The chemical problem at this site is how to cover a hydrophobic patch while also satisfying the charged side chains and exposed loop backbone around it. The target is a DUF4258 domain-containing protein from Alphaproteobacteria, and the design is a 74-residue helical minibinder.

Target sequence: MNGLNLSAHATTRMHQRGIRSEVVEALLTYGRCERSRGADVYFVDRRTRERVREEIGGKRFARIEKSLDAYLVVGEDGTLITAARSLRRFRRQ

Starting binder: NLPGETEAERFARLMEESRGLIAALERDIRGHPERERHSETLNAFIKKLKKPKTADAARIVRNVMAVLLALVRQ

Modelled complex:
């Protein structure tokens, strides 16, 4: 198994959009996962946000709290396609 | 989703990939204190993980492990 599931291109986009790896890890670990158009979308809603705080503690939560409006798109093969700040519109569905 | 693959074969393949990714993660984290956050994340996910019983659940496990490994290696 090699590291084809997160390209240098995807890593560069995380840096350009100010989404630290710590935020990506929280979304993967604690986020909800919904399938959309052949991909898996990871995001944190209000209930999940409370669980993140409980799990990682107040100090770490305060550090990433404002970035938990991000979401991830992961392809069928496990490739991180993108990480972006929340588009409030998709969460209303 | 390989051509002609049954659900049982897909499950087995995804679980094998997941096991390999976990082993690689554990190896890459070993001896690197700066990677303690990644070790905590892996342990938290494993504690919450019930054994996947479907190929779709196995895909989610594989995908989380794949992205975590890529983050550790960047």

At the start, binder helix 3 lays V64, V67 and L71 across target L6, V24, L28, Y42 and L80, while helix 2 faces the target's acidic E22 and E25. All structures and outcomes here are computed, with each verdict coming from a predicted interface and none from an experiment.

The first mutant combines R37->L with A66->K and ranks far lower than the starting design. Binder R37, on helix 2, originally rests against target E22 and forms a salt bridge with E25, while A66 on helix 3 only grazes target N5 and G78. Leucine cannot replace that charge pairing, a plausible cost, but the mutant has no reliable docked position and the two effects cannot be separated.

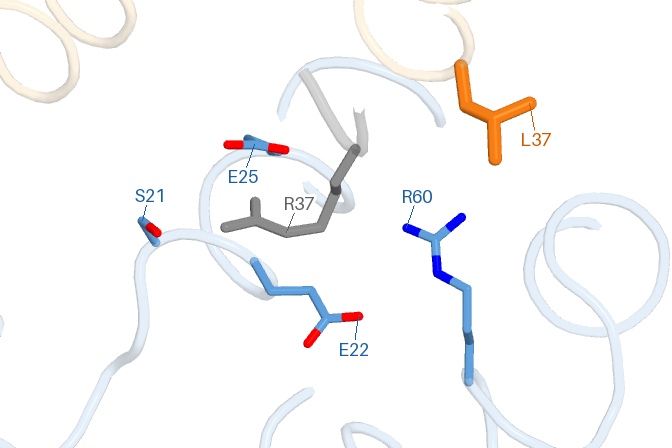
R37->L overlaid on the earlier pose, with the old side chain gray, the new one orange, and target S21, E22, E25 and R60 blue. These views use one predicted model apiece and draw its polar contacts as dashes; the discussion ignores those that don't recur across predictions.

D56->E, on helix 3, is predicted to bind better. The aspartate has no consistent partner, whereas glutamate forms a salt bridge with target R35, probably because its extra methylene supplies the reach. It also comes near target D40, a like charge that is apparently tolerated. Elsewhere, binder N63 gains a hydrogen bond to the backbone of target E76, though a few packing contacts drop away. This mutant becomes the running best.

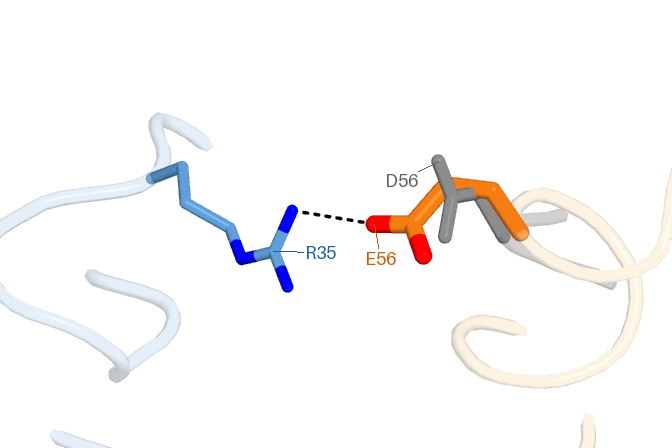
D56->E beside target R35.

Pairing E56->Q with R62->Y ranks far lower than the running best. Neutral Q56 loses the bridge to target R35, and Y62 only brushes target D77 where arginine had hydrogen bonded to the backbone of target E76. Either lost polar link on helix 3 could contribute.

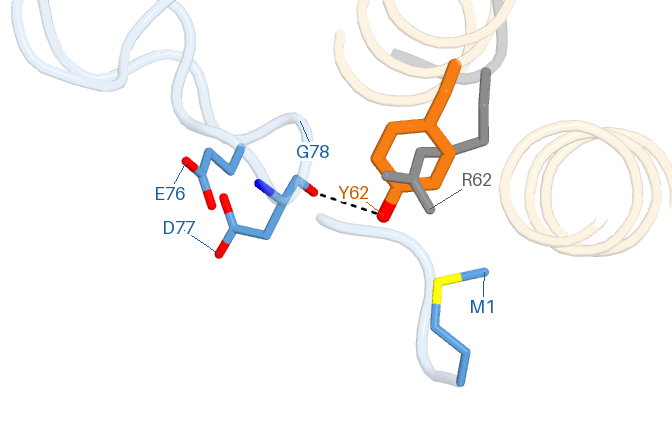
R62->Y with target M1, E76, D77 and G78.

I60->Y is predicted to be very harmful. The isoleucine, on helix 3, makes only glancing contact with C33, D40 and Y42 on the target's strands. The tyrosine mutant cannot be placed with confidence, so it is only an inference that a large, rigid ring lacks room there.

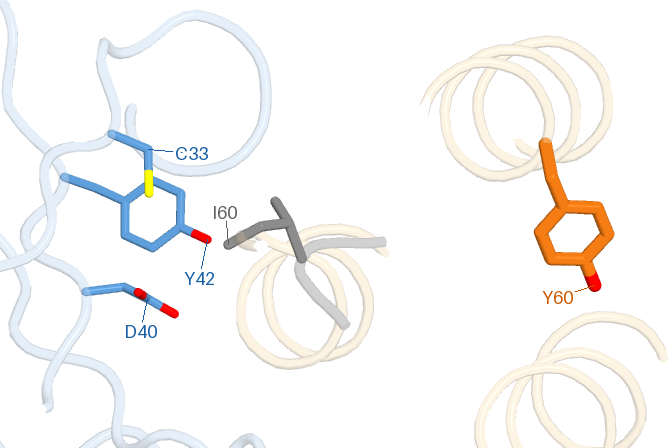
I60->Y overlaid on the earlier pose, near target C33, D40 and Y42.

With L68->A, the design is predicted to bind far worse. Binder L68 reaches from helix 3 to target E25 and L28, and the complex becomes uncertain without it. Alanine's methyl group is probably too short to cover that surface.

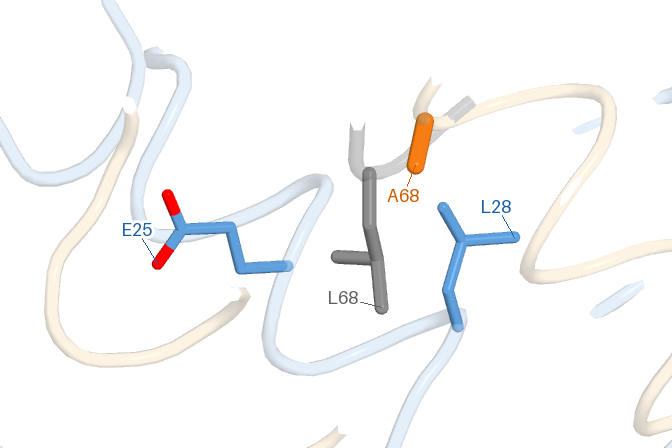
L68->A facing target E25 and L28.

R37->Y on its own ranks far lower. Tyrosine offers bulk and a hydroxyl, but no positive charge to pair with target E25, and no dependable binding mode emerges. This single substitution suggests that the acidic patch needs more than a large side chain to lean on.

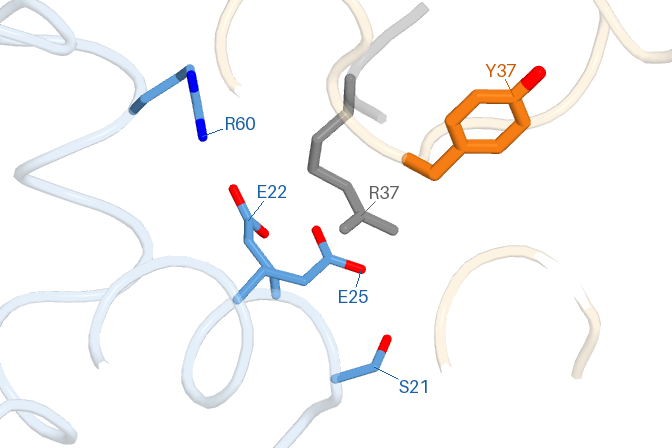
R37->Y superimposed on the earlier pose, with target S21, E22, E25 and R60.

Together, I60->M and V67->A are predicted to be very harmful. Binder I60 has little contact to lose, but V67 sits against target L28 and L80 in the hydrophobic patch. Trimming it could leave a cavity, although the mutant's placement is unresolved and methionine may share the blame.

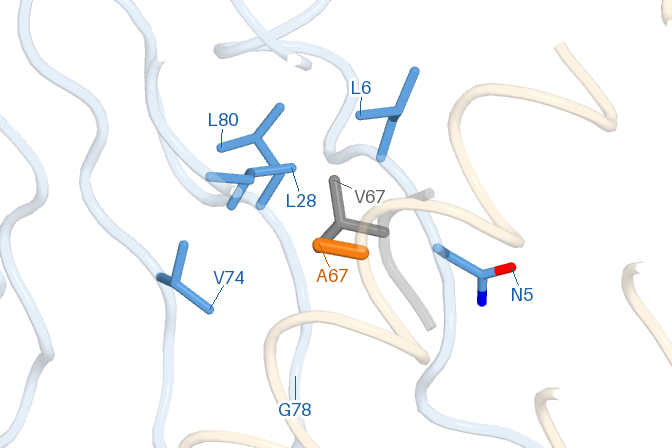
V67->A among target L6, L28, V74 and L80.

The A70->L mutant ranks far lower. Near the end of helix 3, binder A70 already fits against target N5 and L6, and leucine leaves the model without a convincing complex. The likely reading is that the helix lies too close to the target here to accept three more carbons.

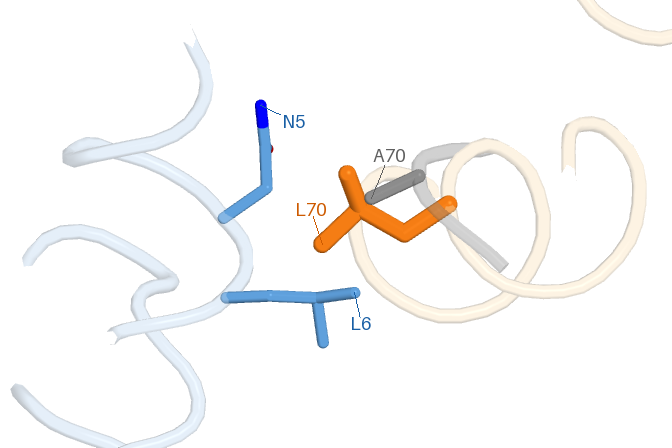
A70->L overlaid on the earlier pose, next to target N5 and L6.

A mutant carrying R59->K and L71->K is predicted to bind far worse. In the running best, binder R59 pairs with target D40, and L71 nestles against target L6 and V24. Lysine keeps the charge at 59 with a different geometry, while at 71 it brings a charge to a nonpolar surface. The latter looks costlier, but neither is isolated and the new contacts are uncertain.

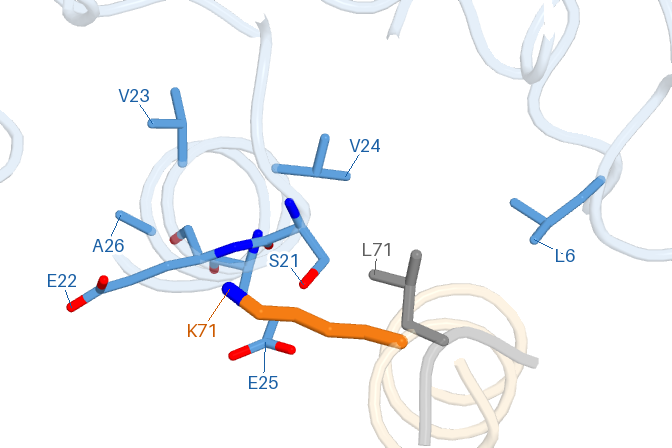
L71->K placed on the earlier pose, near target L6 and the stretch from S21 to A26.

R37->Y plus V67->N also ranks far lower. The arginine that pairs with target E25 is gone, a polar amide replaces the valine facing target L28 and L80, and the binder finds no settled position. Burying an unpaired amide is usually costly, but R37->Y alone already causes a large drop, so this says little about asparagine.

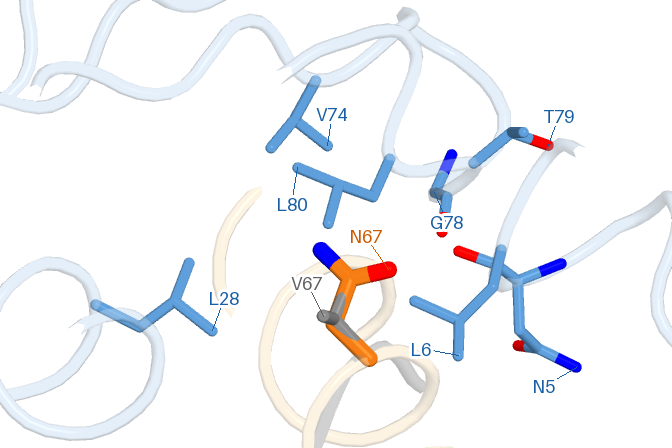
V67->N overlaid on the earlier pose, amid target L6, L28, V74 and L80.

Combining E56->D with V67->S is predicted to be very harmful. The first undoes the extension that reaches target R35, and the second offers a small hydroxyl side chain to target L28 and L80. No trustworthy arrangement results. All three replacements of binder V67 fare badly, consistent with a need for nonpolar packing, though each comes with another substitution.

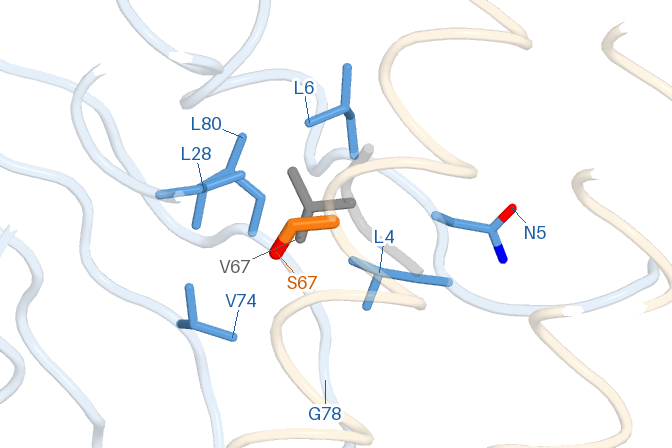
V67->S with target L6, L28, V74 and L80.

M65->L with A66->K, both on helix 3, ranks higher. Binder position 65 has no persistent target contact before or after. K66, unlike the alanine, lies along target N5 and D77 and hydrogen bonds to the D77 backbone, and binder R59 gains a bond to the backbone of target E76. The contacts point to lysine, but an indirect contribution from leucine is possible. Both join the running best, which also makes R37->L the likelier culprit in the first mutant.

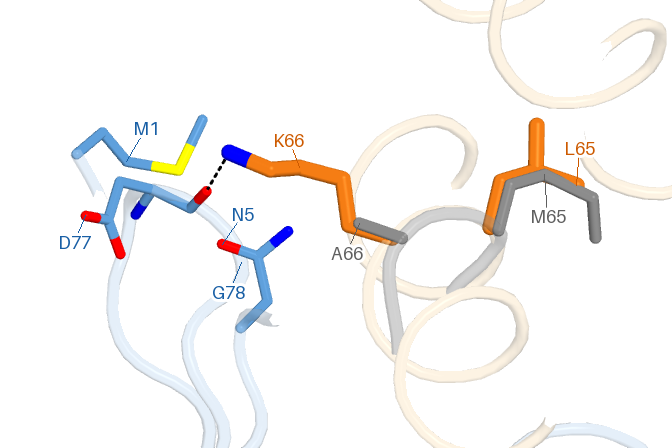
A66->K and M65->L with target M1, N5, D77 and G78.

With E40->R and R59->F, the binder is predicted to bind far worse. Binder E40, on helix 2, forms a salt bridge with target R60, so arginine would set two positive charges together. Phenylalanine at 59 can keep neither the bridge to target D40 nor the bond to the E76 backbone. Either change could explain why the docking becomes unreliable.

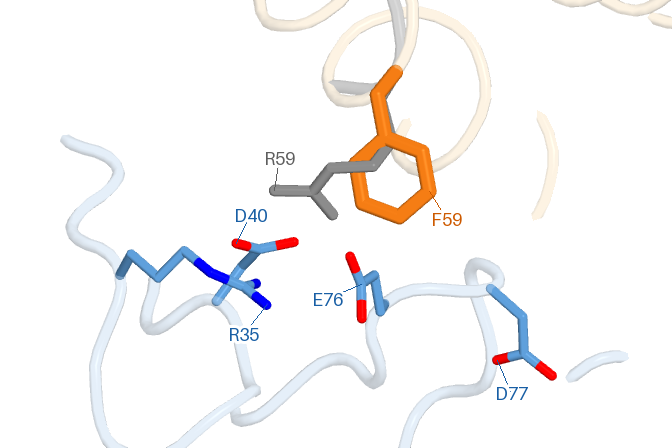
R59->F superimposed on the earlier pose, near target R35, D40, E76 and D77.

I60->K is predicted to be helpful and is carried into the running best. Lysine settles against target C33, which isoleucine hardly reaches. Binder V64 gains contact with target L28 as L68 loses it, and binder Q74 picks up a hydrogen bond to target S21 while R59 gives up its backbone bond. A flexible, unbranched side chain may let helix 3 seat a little differently.

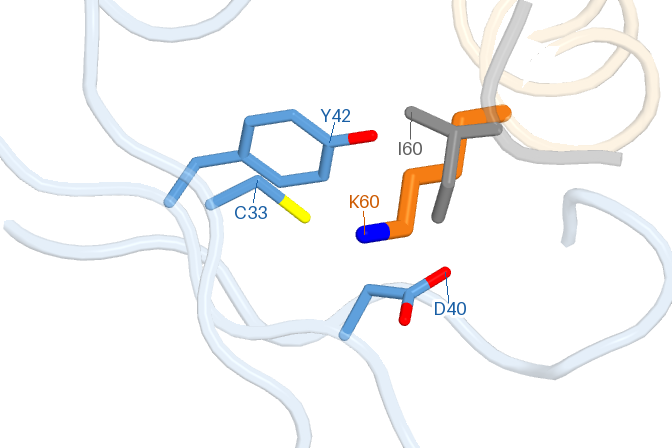
I60->K beside target C33, D40 and Y42.

The pair R37->K and R62->E ranks far lower. K37 keeps a positive charge but only skims target E25, without the salt bridge or the E22 packing. E62 loses arginine's light contact with target E76 and D77, which may repel it. Arginine's reach and forked head therefore seem useful at 37, though the charge reversal at 62 could also account for the drop.

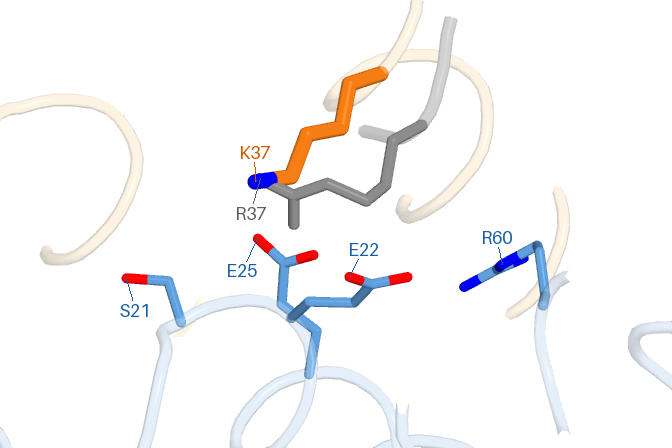
R37->K with target S21, E22, E25 and R60.

K60->G is predicted to be harmless, ranking about level with the running best, which keeps its lysine. Glycine gives up the packing against target C33 and only just meets Y42, while binder Q74 gains contact with target L6. So lysine's charge and contact do not readily explain its earlier gain. Removing the branched isoleucine may be what matters.

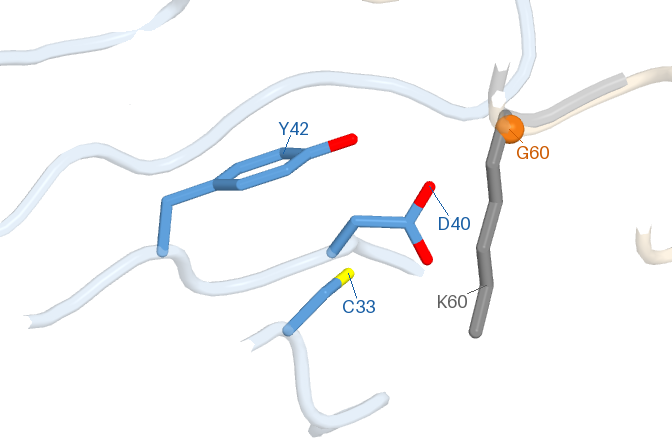
K60->G near target C33, D40 and Y42.

R37->H together with K60->M ranks lower. Histidine, shorter and mostly neutral, keeps only a faint contact with target E25, while methionine rests on target C33 and D40. Binder F45 also loses target T29, and Q74 its bond to target S21. Since position 60 can do without lysine, the lost salt bridge at 37 is the stronger suspect, though methionine is never tested alone.

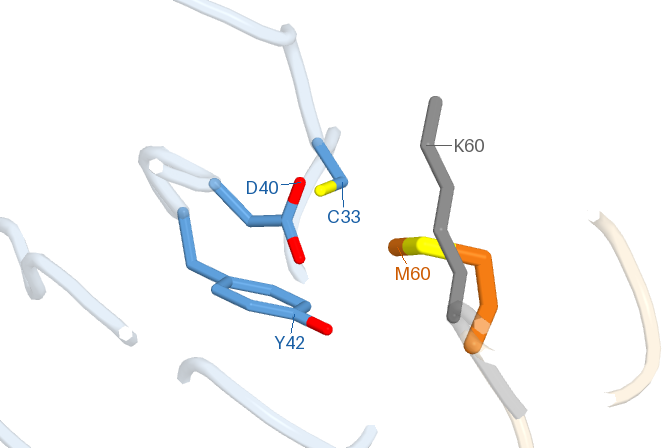
K60->M alongside target C33, D40 and Y42.

The best design overall carries D56->E, I60->K, M65->L and A66->K. It ranks far higher than the start, and its interface is predicted with confidence.

Final binder: NLPGETEAERFARLMEESRGLIAALERDIRGHPERERHSETLNAFIKKLKKPKTAEAARKVRNVLKVLLALVRQ

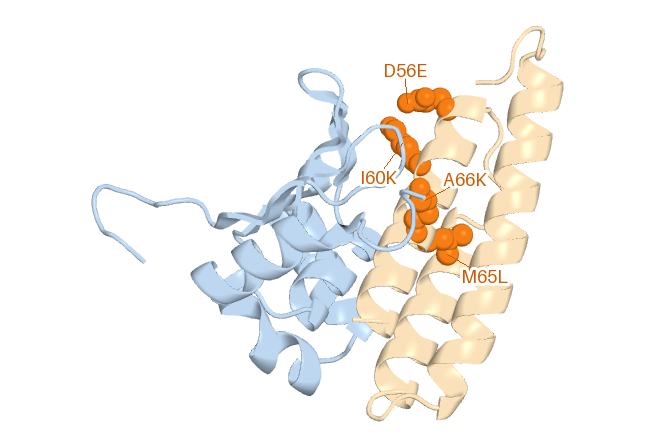
The whole final complex, with the target pale blue, the binder pale orange and the side chains that differ from the start as orange spheres.

For this target, the predictions favor a closely fitted nonpolar face on helix 3: binder V64 and V67 over target L28, Y42 and L80, with L68 against target E25 and L71 against target V24. Single substitutions support keeping leucine's bulk at binder position 68 and a small side chain at 70. The case for hydrophobic residues at 67 and 71 rests on contacts and double mutants.

Around that face, they favor charged side chains long enough to reach their partners, most clearly binder R37 for target E25 and binder E56 for target R35. With less direct support, they also favor binder R59 opposite target D40, binder E40 opposite target R60, and hydrogen bonds from binder N63 and K66 to the backbone of the target's G75 to G78 loop. Binder position 60 does about equally well with lysine or glycine. The changes to avoid, by these predictions, are tyrosine at 60, extra bulk at 70, shrunken or polar residues in the hydrophobic face, and anything that removes the surrounding salt bridges.